Side-chain edits in a minibinder against a DUF4399 domain-containing protein

The site on this DUF4399 domain-containing protein consists mostly of loops and mixes nonpolar side chains with histidines, charges of both signs and accessible backbone. An 88-residue, largely helical minibinder must cover the nonpolar patches without stranding the polar groups beside them. All structures and changes in binding described here come from computer prediction, not from experiment.

Target sequence: MTPSTSRRWLAAAACVGLFAAAGAARADGVSFVEPKDGATVSSPVHVKFAVDGMTVAPAGTTTPGTGHHHLLIDSGPLPKGEVVPANDKSLHYGKGQTEADVPLPPGDHTLTAQFADGAHRSDGPDWAQTVTVHVK

Starting binder sequence: QIETQAERRARKAKELLKKYGISPEEMVKLLVFAGKKIGIPDFYKDPEERLKELKENPEEAIEALIYDLATFSEKDLEKLIKEFKKLQ

Folding the sequences together gives this model.
């Protein structure tokens, strides 16, 4: 077997699978339709989510392969199986909402879309996306 | 690993609700109180819908309320319950 296989794998797999594109992703995962990473936006910030490979359902629905979105402000993805905490920087869209207007103070913020099951357990970093925005 | 973090949070929430005698209807009011205090619109919007679900499907509605309340840490939830009880 040739040793060059690892080099081809690294180039092909790493470039596509590690960066969920702004907007609709082609691989399984969670993405922001809005805002785009690096966007300059006004408050309230319009946020729109997409998920590929799972189905959006209300909180309390524990059917495998279903879940809903949380928005984590200024924090990153959560480990799989951990409850997504509720606080003013950890917003919950438990009716299956995929859009919201989010008040944010001026400055740079990270926004993480985290998919979670009906008991609010994080599906882990593979089901999350972080973008940075400049809020005017 | 005997108990997951999620299982522990749900168990602790149930224990606190029992400790302070929070009825299912009070769980809705508590969630509204906590949501308004912390700034979580999903918790305080549509309280009448939550009460309707509680009447129509009480076991499922109670479970969903416990999951929502378990998103607060045990310490924060107990503080919220104590504050809520003072207003009753």
């Amino acid at each position: 077997m040739t040793p060059s296989t690892s080099r081809r794998w690294l180039a092909a797999a790493a470039c596509v699978g590690l960066f969920a594109a702004a907007g609709a992703a082609r691989a399984d995962g969670v993405s922001f339709v809005e805002p785009k990473d690096g966007a300059t936006v006004s408050s309230p910030v319009h946020v729109k989510f997409a998920v590929d490979g799972m189905t959006v359902a209300p909180a309390g629905t524990t059917t495998p392969g279903t879940g809903h979105h949380h928005l984590l402000i200024d924090s990153g993805p959560l480990p799989k199986g951990e409850v997504v905490p509720a606080n003013d920087k950890s917003l919950h869209y438990g009716k299956g909402q995929t859009e919201a207007d989010v008040p944010l103070p001026p400055g740079d913020h990270t926004l993480t879309a985290q998919f979670a099951d009906g008991a609010h357990r994080s599906d882990g970093p593979d089901w999350a996306q972080t973008v940075t925005v400049h809020v005017k | 690993q005997i108990e997951t973090q999620a299982e522990r949070r749900a168990r602790k929430a149930k224990e606190l609700l029992k400790k302070y005698g929070i009825s299912p209807e009070e769980m809705v009011k508590l969630l509204v109180f906590a949501g308004k205090k912390i700034g979580i619109p999903d918790f305080y919007k549509d309280p009448e819908e939550r009460l309707k679900e509680l009447k129509e499907n009480p076991e499922e509605a109670i479970e969903a309320l416990i999951y929502d309340l378990a998103t607060f840490s045990e310490k924060d939830l107990e503080k919220l319950i104590k504050e809520f009880k003072k207003l009753q």

Each round makes one edit to the working design, the best binder so far, and is compared with it. Edited positions always belong to the binder.

Round 1. T71L replaces a helix 4 threonine that lies against target V83, A86 and H120 and shares a backbone-to-backbone hydrogen bond with A86. The variant ranks far lower, and no reliable bound arrangement emerges. Leucine probably fits poorly in a space that suits threonine's compact, hydroxyl-bearing shape.

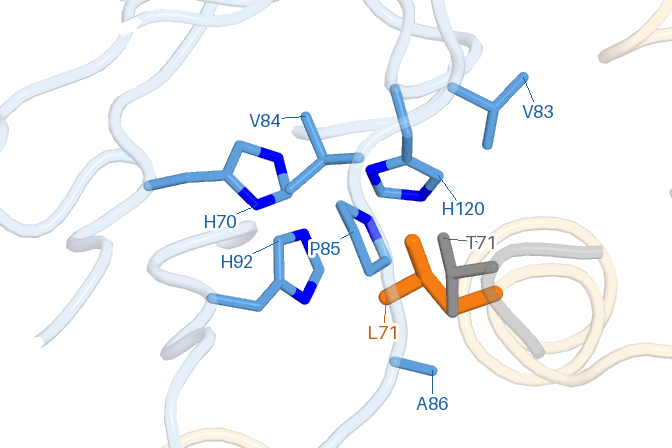
T71L near target V83, A86, H92 and H120, with the old side chain gray, the new one orange and target residues blue. Throughout, dashed lines are the polar contacts of just the one model drawn; a bond that most other predictions lack is treated as absent in the text.

Round 2. A6E puts an acid in helix 1, where alanine touches target R121. The calculation strongly disfavors it and cannot place the binder with confidence. Although glutamate could in principle pair with arginine, there may be room for little more than a methyl group.

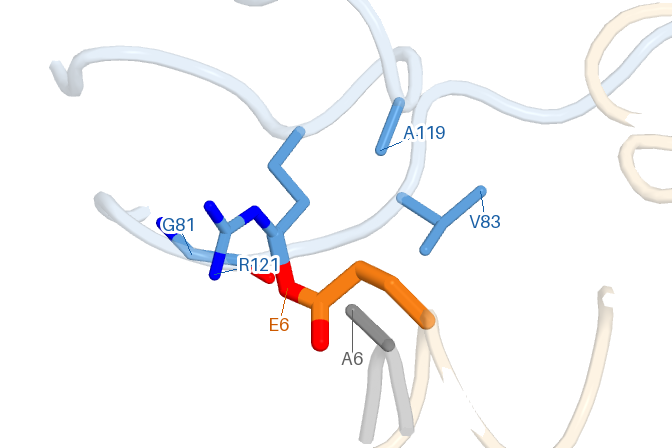
A6E with target G81, V83, A119 and R121.

Round 3. R9L alters a helix 1 arginine that rests on target V83. The variant ranks worse. Leucine still touches V83, so the contacts do not explain the decline; arginine's reach or charge may matter.

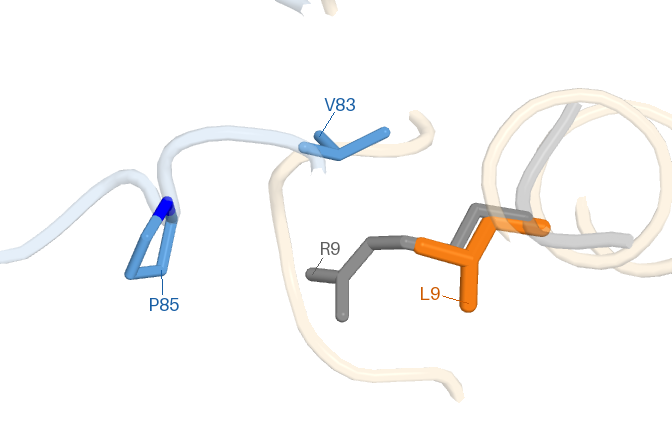
R9L with target V83 and P85.

Round 4. A6I exchanges the alanine next to target R121 for a branched hydrocarbon. It underperforms badly in silico, leaving the binding mode uncertain. With both an acidic and a nonpolar replacement disfavored, size is the likelier constraint.

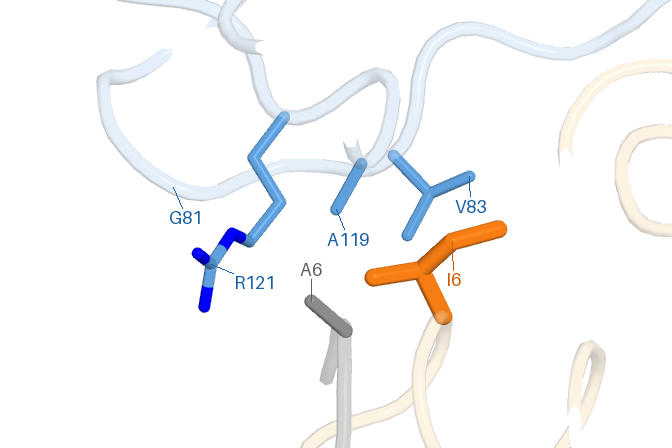
A6I with target G81, V83, A119 and R121.

Round 5. F72E replaces a loop phenylalanine that contacts target A86. The edit is predicted to diminish binding sharply, and no dependable complex results. Losing the ring plausibly removes a well-fitted cover for the alanine's methyl group.

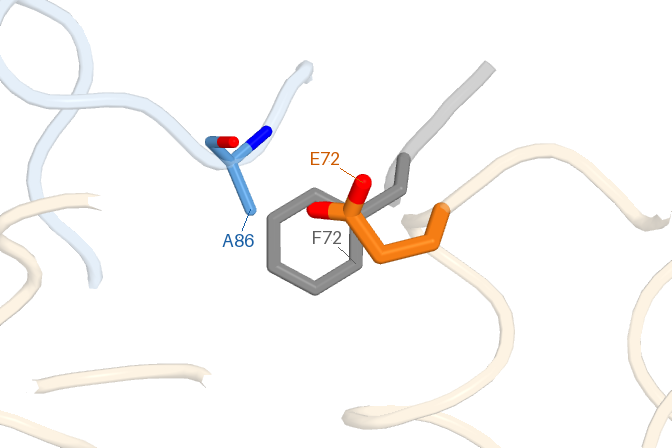
F72E with target A86.

Round 6. I38V shortens a helix 2 isoleucine that sits against target N87. The ranking is essentially unchanged, and the working design keeps isoleucine. Valine maintains the N87 contact, while binder F43 loses touch with target A86. The extra carbon appears to contribute little.

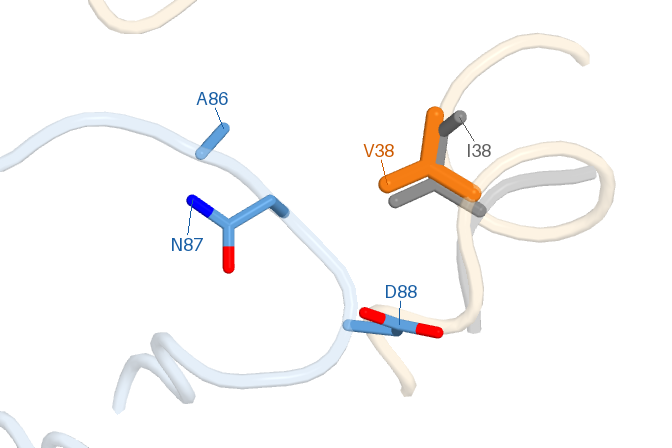
I38V with target A86, N87 and D88.

Round 7. F72M substitutes a flexible, nonpolar chain for the ring on target A86. It ranks much worse, with no trustworthy placement of the binder. Hydrophobicity alone thus seems insufficient: the flat, rigid ring may be needed against the target or to brace the binder itself.

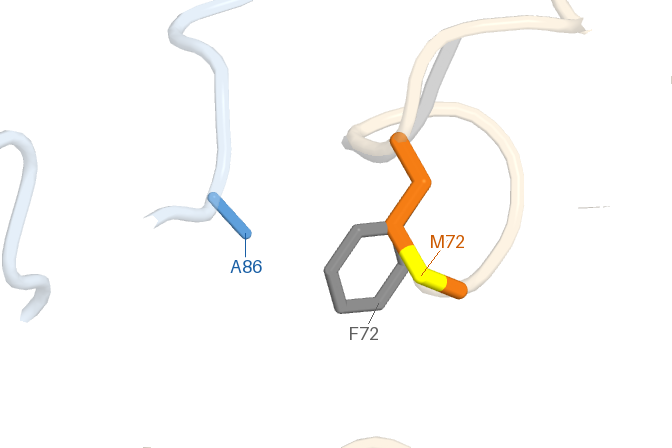
F72M with target A86.

Round 8. Y67A trims a helix 4 tyrosine that leans on target A119. The edit is favored by the calculation and enters the working design. Alanine still reaches A119. Elsewhere, binder I40 gains contact with target H92, and binder D42 gives up its packing on H92 while touching target K95 and hydrogen bonding to its backbone. Binder F43 leaves target A86. Removing the bulky ring may let the binder settle more comfortably.

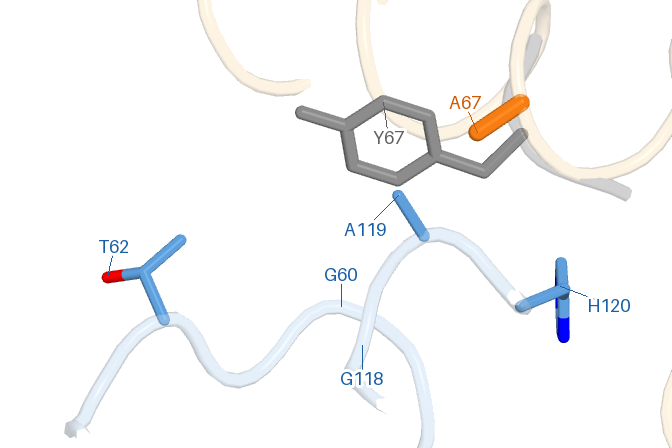
Y67A with target G60, T62, G118, A119 and H120.

Round 9. Q5I changes a helix 1 glutamine that touches target E82 and V83 and hydrogen bonds to the V83 backbone. The variant falls far below the working design in the ranking. Isoleucine makes no lasting target contact and the binder shifts: its I40 moves from target H92 to L91, its T71 meets H92, and its D42 loses target G94. The glutamine's hydrogen bond, which a hydrocarbon cannot supply, probably holds the binder in register.

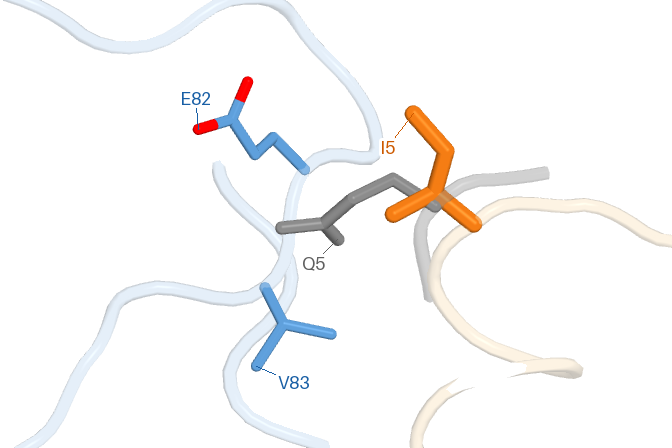
Q5I with target E82 and V83.

Round 10. D68F replaces a helix 4 aspartate that hydrogen bonds to target H120. Predicted binding diminishes greatly, and the docking becomes uncertain. A phenyl ring offers the histidine no comparable hydrogen-bond partner.

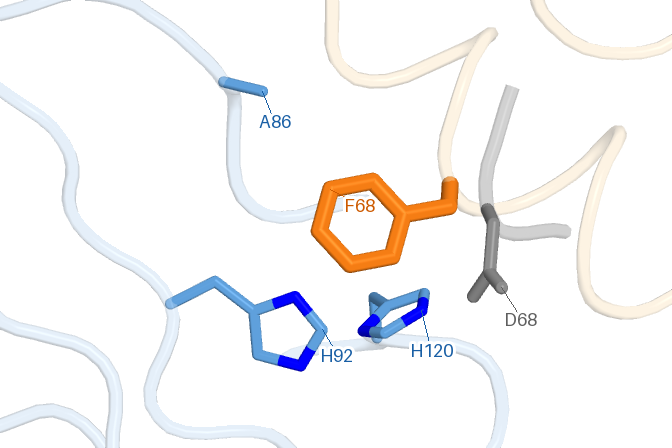
D68F with target A86, H92 and H120.

Round 11. T71A shrinks the threonine nestled among target V83, A86 and H120. The variant underperforms by a wide margin in silico. Alanine retains the backbone hydrogen bond and packing with A86 but loses V83 and H120, and binder Q5 stops packing against V83. Since leucine is also disfavored, the pocket seems to require threonine's particular size, and perhaps its hydroxyl.

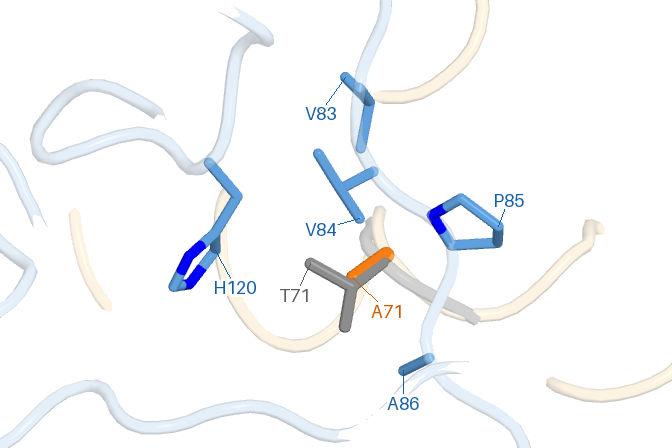
T71A with target V83, V84, P85, A86 and H120.

Round 12. D68I puts an aliphatic side chain in place of the aspartate bonded to target H120. It ranks far lower and yields no convincing complex. Isoleucine is smaller than phenylalanine, which points to the lost polar interaction more than to ring bulk.

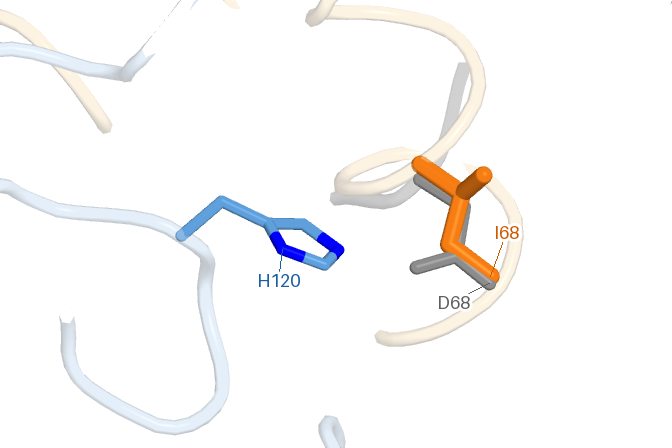
D68I laid onto the earlier design's pose, with target H120.

Round 13. A64K lengthens a helix 4 alanine that has no persistent contact with the target. The edit is predicted to boost binding and is carried forward. Lysine reaches target G60, although binder Q5 loses its packing against target V83. No salt bridge appears, so the benefit may come from laying a long chain against the glycine's loop.

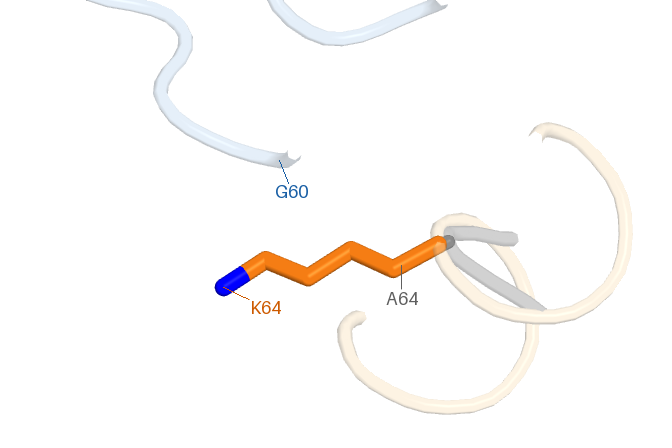
A64K with target G60.

Round 14. I40D introduces an acid at a loop isoleucine that touches target A86 and H92. The variant outperforms the working design in silico and replaces it. Aspartate lies against target L91 and hydrogen bonds to both the backbone and the side chain of H92. Binder I38 and F43 now contact target A86, while binder D42 no longer packs against target G94. The carboxylate likely satisfies polar groups on this strand that isoleucine could only cover.

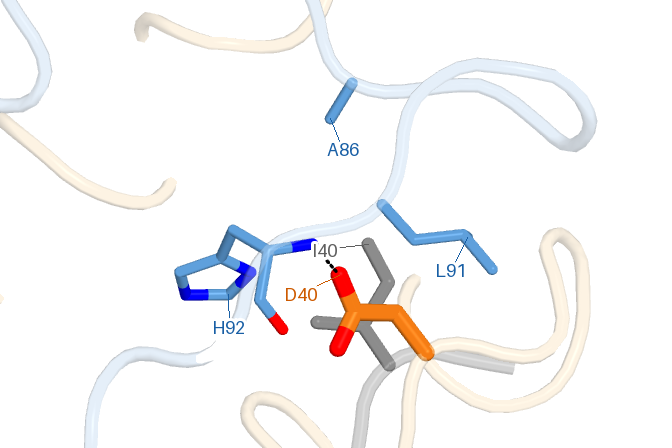
I40D with target A86, L91 and H92.

Round 15. D46Q neutralizes a loop aspartate that forms a salt bridge with target K95 in the working design. The edit is heavily disfavored by the calculation. Glutamine still touches K95, and binder T71 gains contact with target H92, but the ion pair is gone. The charge appears to matter even though binder E49 also pairs with this lysine.

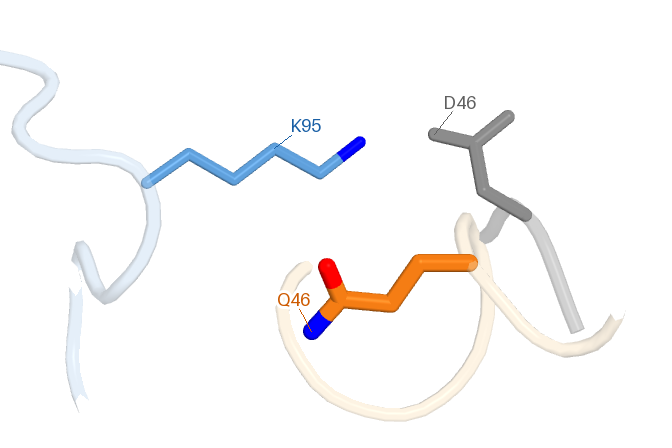
D46Q with target K95.

Round 16. D68T swaps the aspartate facing target H120 for a small, polar, neutral residue. It ranks far worse, and the binder's position cannot be assigned reliably. A hydroxyl seems no substitute; all three replacements here suggest a need for the carboxylate's charge or geometry.

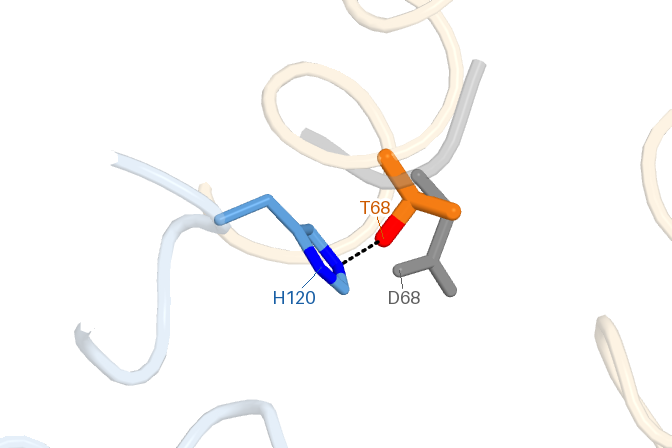
D68T with target H120.

Round 17. D40A removes the carboxylate that sits by target L91 and hydrogen bonds to H92. The variant ranks lower. Alanine holds no consistent target contact. Binder D42 loses its bond to the target K95 backbone and regains G94, and binder T71 touches H92. This supports the inference that aspartate helps through its own bonds, beyond merely relieving isoleucine's bulk.

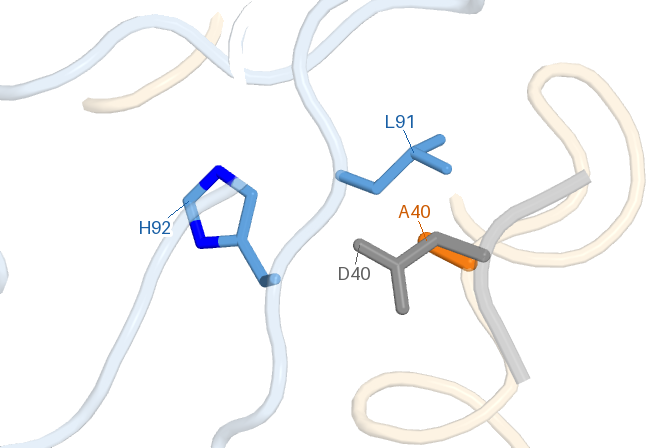
D40A with target L91 and H92.

The best design carries I40D+A64K+Y67A. It ranks far higher than the starting binder, and its interface is predicted with confidence.

Final binder sequence: QIETQAERRARKAKELLKKYGISPEEMVKLLVFAGKKIGDPDFYKDPEERLKELKENPEEAIEKLIADLATFSEKDLEKLIKEFKKLQ

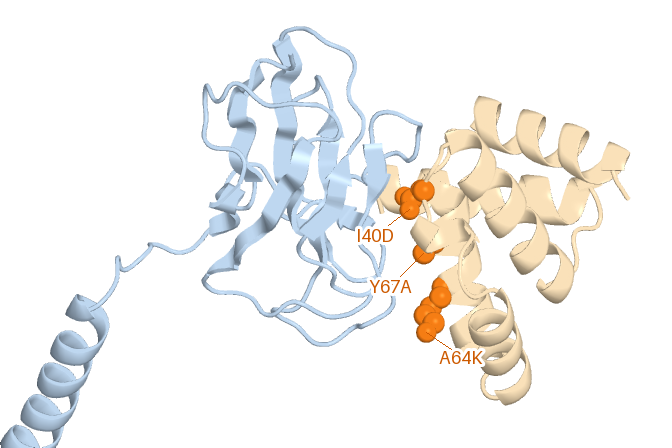
The whole final complex, with the target pale blue, the binder pale orange and side chains that differ from the start as orange spheres.

The predictions favor a binder that presents acids to this target's histidines and lysine: D68 to H120, D40 to H92, and D46 to K95. Binder E49 on K95 and D42 along target Y93 to K95 and Q97 extend this network, though neither is tested by an edit. Around target V83 and A86, the calculations prefer a closely fitted threonine at binder position 71, an aromatic ring at 72, a glutamine at 5 that can bond to the backbone, and arginine over leucine at 9. They favor alanine at 6 and 67, opposite target R121 and A119, and a lysine at 64 long enough to reach target G60, while 38 accepts isoleucine or valine. The changes they disfavor are enlarging position 6, resizing 71, removing the ring at 72, neutralizing the acids at 40, 46 or 68, and trading hydrogen-bonding side chains for hydrocarbons.